Side-chain changes in a minibinder for a PEP-utilizing kinase

The target was a PEP-utilizing kinase from Clostridioides difficile, possibly a single domain of it.

Target sequence: MLTGIGTSTGVVTAPACVLNSPADFESFQPGSVLVAVTTTPAWTPLFSSASAIVTDIGGPLSHSSIVAREYGIPAVMATHIATRTIKSGQMITVDGLAGTVTFDE

Starting binder sequence: SSPRERRLLRREAESYADYYAGIEDPAEKIFTAEAIIEQLDFALGVVGDDDDDDAFIRYAKRRKREFEEAIRRLR

Predicted starting complex, target first:
Amino acid sequence: MLTGIGTSTGVVTAPACVLNSPADFESFQPGSVLVAVTTTPAWTPLFSSASAIVTDIGGPLSHSSIVAREYGIPAVMATHIATRTIKSGQMITVDGLAGTVTFDE
Amino acid sequence: SSPRERRLLRREAESYADYYAGIEDPAEKIFTAEAIIEQLDFALGVVGDDDDDDAFIRYAKRRKREFEEAIRRLR
Repeated sequence: MLTGIGTSTGVVTAPACVLNSPADFESFQPGSVLVAVTTTPAWTPLFSSASAIVTDIGGPLSHSSIVAREYGIPAVMATHIATRTIKSGQMITVDGLAGTVTFDE
Repeated sequence: SSPRERRLLRREAESYADYYAGIEDPAEKIFTAEAIIEQLDFALGVVGDDDDDDAFIRYAKRRKREFEEAIRRLR
């Protein structure tokens, strides 16, 4: 289980997709949880197809959080270790109210 | 934006520097510094960056320059 700051409420279970750079955008599978160090406006096109957002850094006023709230998808920020702990394809449950990410095996 | 929002943004930005300091791999440092710069630019947009005397605006601009310099040295 990972913990962070819940910044957009909701609960979703979906496969993770860990993205480390814009070069990885083509590999993003619609419906996946977007897992990244952080996001910027260049990443915004992915949010329309993401089921949730999880980041290593950020907080309530980060780009990721603001856009996640606009799109109504769960977000957990400031996990510190999500990109190093979660693997693409792994089933995870994101709770944007509790600020938790749990692993479904 | 409010003074409370500026305090939150300042604490978030300070955490970016702490996160960056823990990275050893040069390629990961470059990627992370680029992402932090873009996040700082986003934060400047939230507060409105028309007051160079604002403490957060000065902080964010200084950090942005530091990360830009760090990228140049790593490349």

All structures and binding effects described here were computed predictions, not measurements.

The first design combined E12->S and Y19->G in the binder's first helix. E12 had lain against target G58 and G59 and hydrogen-bonded to the backbone of L61, while Y19 had touched target D56, I57 and H80 and hydrogen-bonded to D56. The variant had lower predicted affinity than the starting binder, which remained the running best. Its placement on the target was uncertain. Both substitutions shortened side chains that had reached the target, so either could have been responsible.

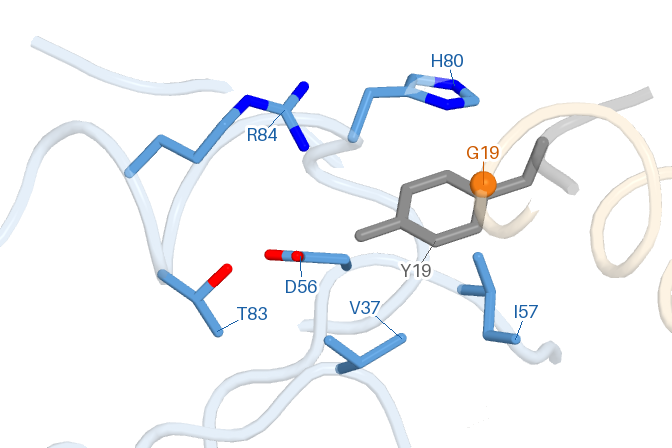
Y19->G near target D56, I57 and H80, with the old side chain in gray, the new residue in orange and the target in blue. These views use one predicted model apiece and draw its polar contacts as dashes; the text goes by what most predictions agree on, which may be fewer bonds.

The second design paired E5->R with Y19->F. Binder E5 had rested on target L61, and Y19 had supplied the hydrogen bond to target D56. It seemed from the prediction that the pair left affinity about where it was, and neither was kept. Phenylalanine retains the ring without the hydroxyl, so that hydrogen bond may have been dispensable, but the model gave no reliable binding pose to support this reading.

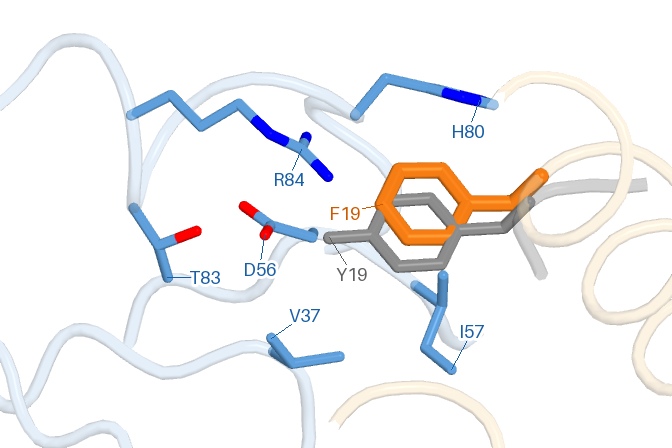
Y19->F near target D56, I57 and H80.

Next came F31->Y and V46->L in the second helix. F31 had touched target N20 and V37, whereas V46 had no consistent contact. The predicted outcome was a gain of affinity, and this design became the running best. Y31 kept N20 but not V37, binder Q39 lost its packing against target S62, and L46 now reached target I66. The longer leucine plausibly bridged a gap to a nonpolar partner, although its effect could not be separated from that of Y31.

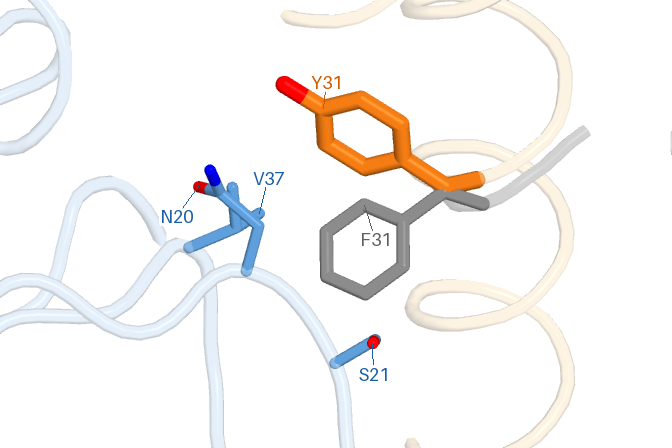
F31->Y beside target N20, S21 and V37.

E12->V was then tried alone, replacing the glutamate that lay along target G58 and G59 and bonded to the L61 backbone. Its predicted effect on binding, judged against the running best, was a large reduction, and it was dropped. The binder no longer had a well-defined position. Valine is short and its side chain cannot hydrogen-bond, so it probably could not engage the backbone of this loop.

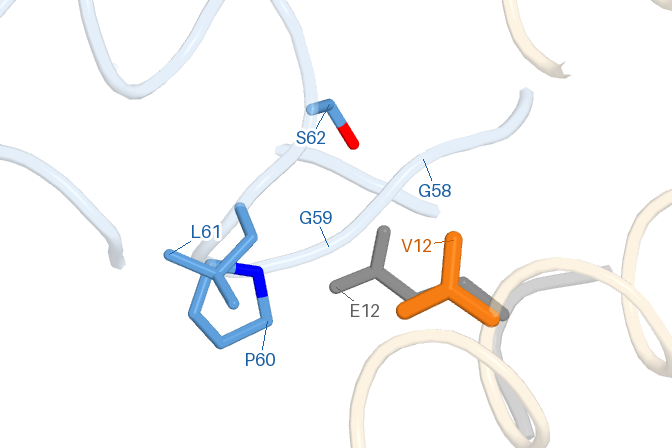
E12->V at the target loop from G58 to S62.

The fifth design carried L8->I and D52->G. Binder L8 had packed against target L61, and D52 sat in a binder loop with no lasting target contact. With these substitutions, the binder was expected to bind more strongly, and both were carried forward. I8 touched target P60 as well as L61, while G52 stayed clear of the target. Isoleucine's different branching may have suited these nonpolar neighbours, though added loop flexibility or the removal of a negative charge could also have contributed.

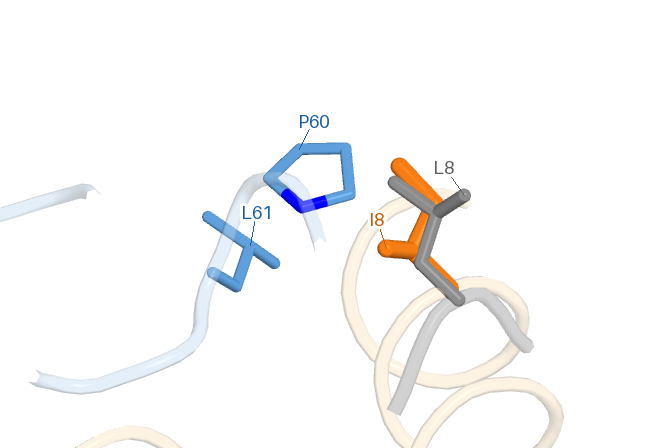
L8->I beside target P60 and L61.

The sixth design made the substitution E12->K. In the running best, E12 packed against target G59 and L61 and hydrogen-bonded to the backbone of both L61 and S62. The variant's predicted affinity was far lower, so glutamate stayed. No dependable pose emerged. Lysine is long, but its charged tip donates hydrogen bonds and cannot accept them. The loop probably offered backbone NH groups that needed an acceptor.

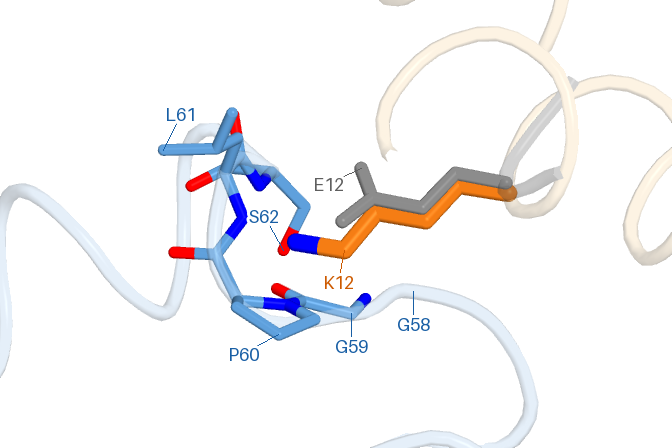
E12->K, laid onto the earlier design's pose, at target G58 to S62.

L9->R followed, changing another binder residue that leaned on target L61. This appeared to leave predicted affinity lower, and it was not retained. R9 still touched L61 and added a hydrogen bond to its backbone. Elsewhere, binder F42 gained target P41 but lost S62, and binder L46 lost I66. The new bond apparently did not repay the altered packing, or the cost of placing a charge beside a nonpolar side chain.

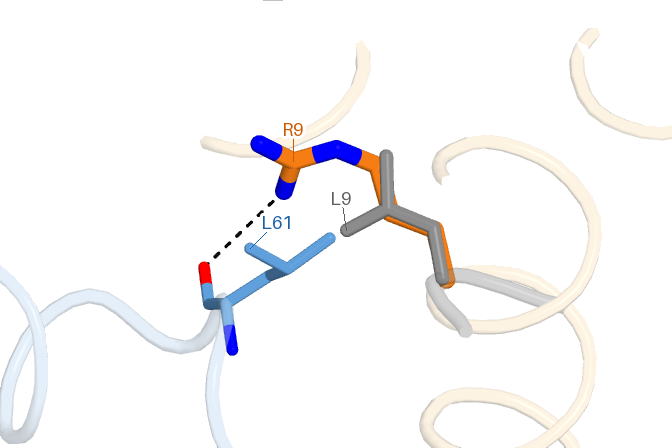
L9->R beside target L61.

The eighth design combined L9->Q, E12->Q and L46->R. L9 had touched target L61, E12 had bonded to the L61 and S62 backbone, and L46 had touched target I66. The predicted result was a loss of affinity, leaving the running best unchanged. All the new side chains kept the old packing partners, and binder Y31 picked up target V37, but Q12 bonded only to L61. A neutral amide may hold this loop less well than a carboxylate, though replacing the leucines with polar residues could also explain the loss.

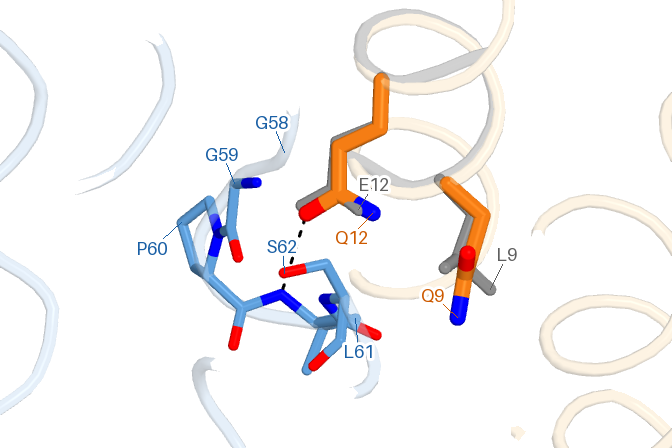
E12->Q and L9->Q at target G58 to S62.

I23->L, T32->L and D50->G were introduced together, at binder positions that had no regular contact with the target. The computed effect on binding was an improvement, and this became the running best. L32 just grazed target V37 and I57, while the loop residues L23 and G50 remained out of contact. Binder Y16 gained target G58, and Y31 gained P22. A more nonpolar residue at 32, or a small shift in how the binder sat, might have helped, but no single substitution could be credited.

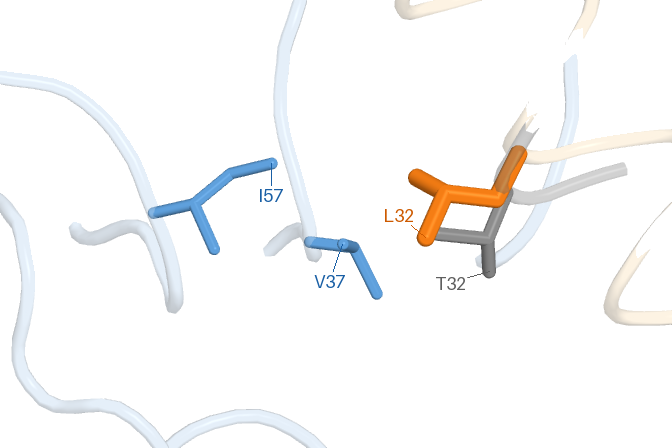
T32->L near target V37 and I57.

The tenth design changed only S15->G, at a first-helix position where serine had not steadily touched the target. So edited, the binder was predicted to bind more strongly, and the glycine was kept. G15 made only faint contact with target I57, and binder Y16 lost G58. These contacts did not explain the gain. Glycine usually destabilizes a helix, but removing the side chain may have allowed a closer approach here.

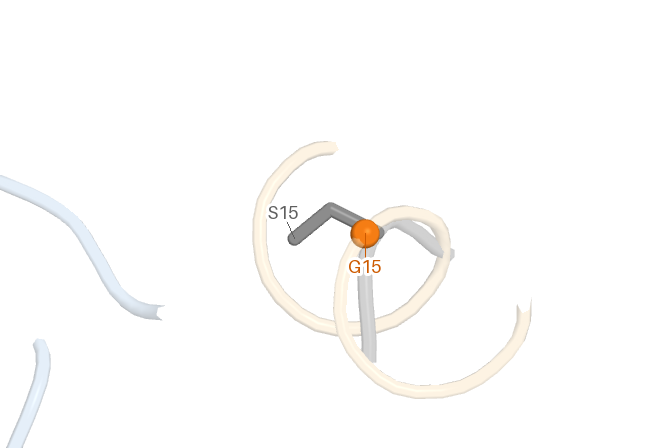
S15->G, with no target residue close enough to be drawn.

The next design paired D53->A in a binder loop with E68->K in the third helix. Neither original residue had a persistent target contact. The variant's predicted affinity was similar to that of the running best, and it was set aside. The new residues also stayed off the target, which probably explains why even a charge reversal mattered little.

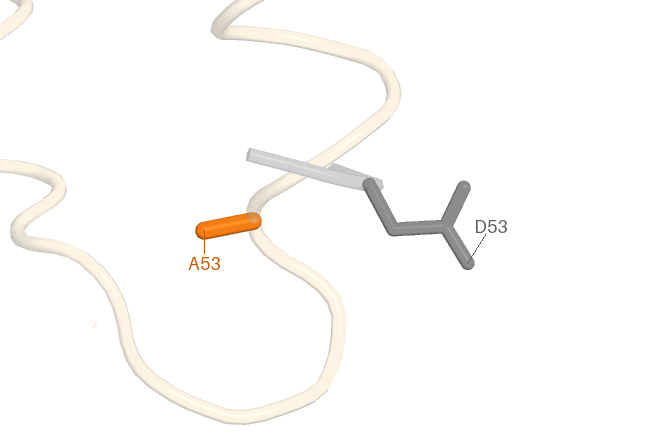
D53->A, with the old binder laid onto the new pose and no target residue close enough to be drawn.

In the twelfth design, E12->V was joined by A35->G. E12 had lain against target G58, G59 and L61 while bonding to the L61 and S62 backbone, and A35 had brushed target T38 and T40. The pair seemed to leave predicted affinity far lower and was discarded. The model could not place the binder with confidence. Valine alone had caused a large drop earlier, so it was the likely cause, and the effect of G35 remained unknown.

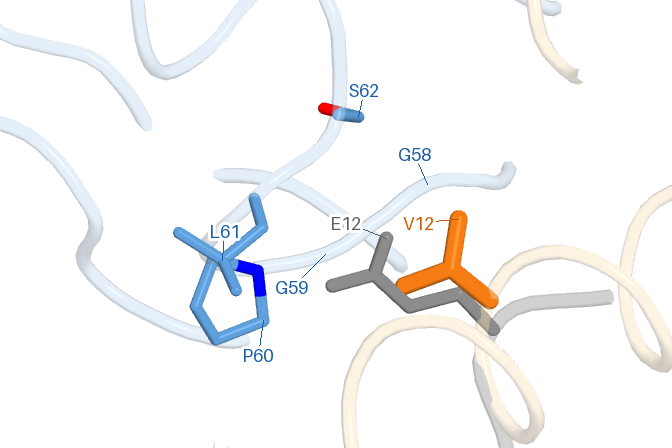
E12->V against target G58 to S62.

K29->R and Q39->E came next, both in the second helix. K29 had no stable target contact, while Q39 hydrogen-bonded to target T38 and the backbone of target T39. The prediction was essentially no change in affinity, and neither was adopted. R29 stayed out of contact, E39 bonded instead to the backbone of target H63, and binder Y16 regained G58. One set of polar interactions had apparently been traded for another of similar worth.

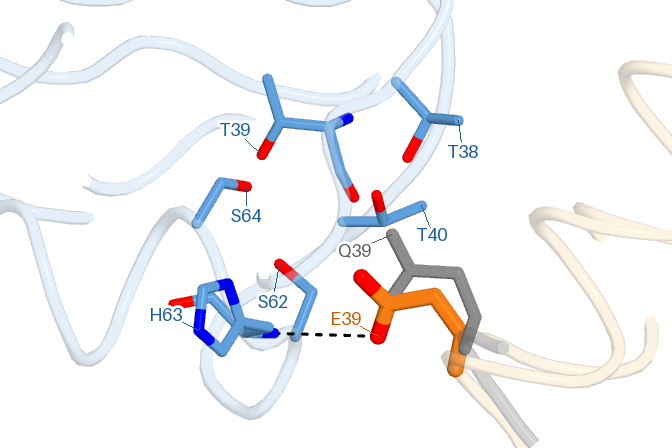
Q39->E near target T38, T39, T40 and H63.

The fourteenth design combined L9->F and E12->D. L9 had rested on target L61, and E12 had bonded to the backbone just there. The modelled effect on binding was a large reduction, and the running best stood. F9 still touched L61, but D12 only skimmed target G58, G59 and P60, without the hydrogen bonds, and binder L46 lost I66. Aspartate has the same charge as glutamate but is one carbon shorter, so it probably fell short of the backbone. The bulkier F9 may have added to the loss.

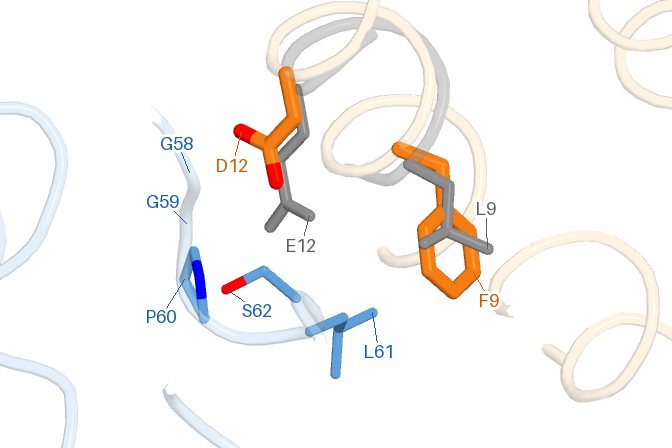
E12->D and L9->F at target G58 to S62.

A70->E altered a third-helix residue that had no sustained contact with the target. With this substitution, the binder was expected to bind about as strongly, and alanine was retained. E70 made no steady contact either, so its charge presumably had little to act on.

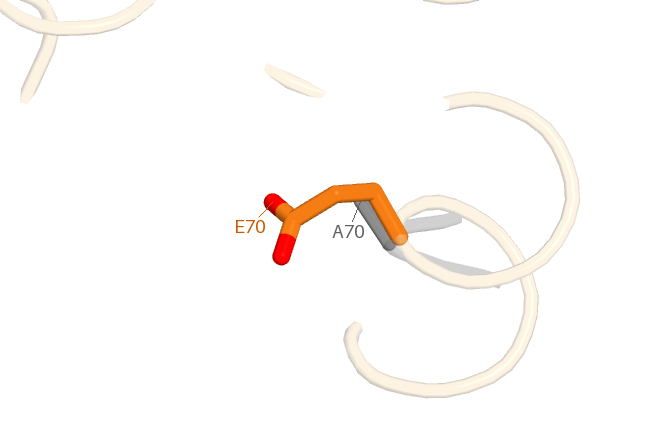
A70->E, with no target residue close enough to be drawn.

Another design brought together E12->D, Y16->N and F42->W. E12 had held the target's L61 and S62 backbone, Y16 had covered target I57, and F42 had packed against target S62, H63 and I66. The variant's predicted affinity was far lower than that of the running best, and it was not kept. D12 touched only G59, while N16 still met I57. W42 exchanged S62 for P41 and hydrogen-bonded to the L61 backbone, and binder Y31 gained target N20. The missing glutamate bonds were again a likely cause, so neither N16 nor W42 could be judged separately.

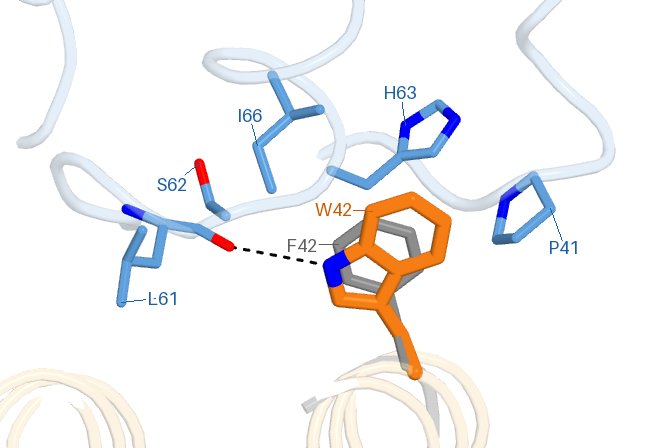
F42->W among target P41, L61, S62, H63 and I66.

The best design overall was the tenth, which carried L8->I, S15->G, I23->L, F31->Y, T32->L, V46->L, D50->G and D52->G. Its predicted binding was far better than that of the starting binder, and its interface was modelled with confidence.

Final binder sequence: SSPRERRILRREAEGYADYYAGLEDPAEKIYLAEAIIEQLDFALGLVGDGDGDDAFIRYAKRRKREFEEAIRRLR

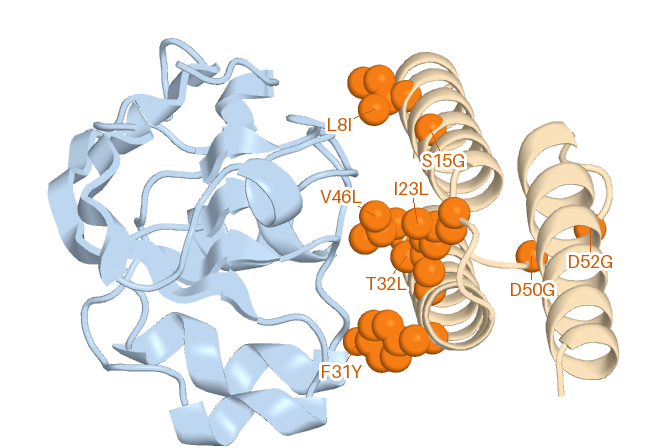
The final complex, with the target in pale blue, the binder in pale orange and the side chains that differ from the start as orange spheres.

Above all, the predictions favored glutamate at binder position 12, with the reach and chemistry to hydrogen-bond to the backbone of target L61 and S62. Every design that replaced it fared worse, although only valine and lysine were tested alone. Around it they favored nonpolar packing, with I8 and L9 on target L61, I8 also on P60, and F42 and L46 on target I66. Binder Y16 and Y19 covered target I57, with Y19 also bonding to D56, and Y31 lay against target S21 and P22. Polar E38 and Q39 met the target threonines T38 to T40, and glutamate appeared tolerable at 39. Glycine was preferred to serine at 15, while charge changes at 53, 68 and 70 made little difference. The predictions argued against arginine at 9 and, most strongly, against a shorter, nonpolar or positively charged residue at 12.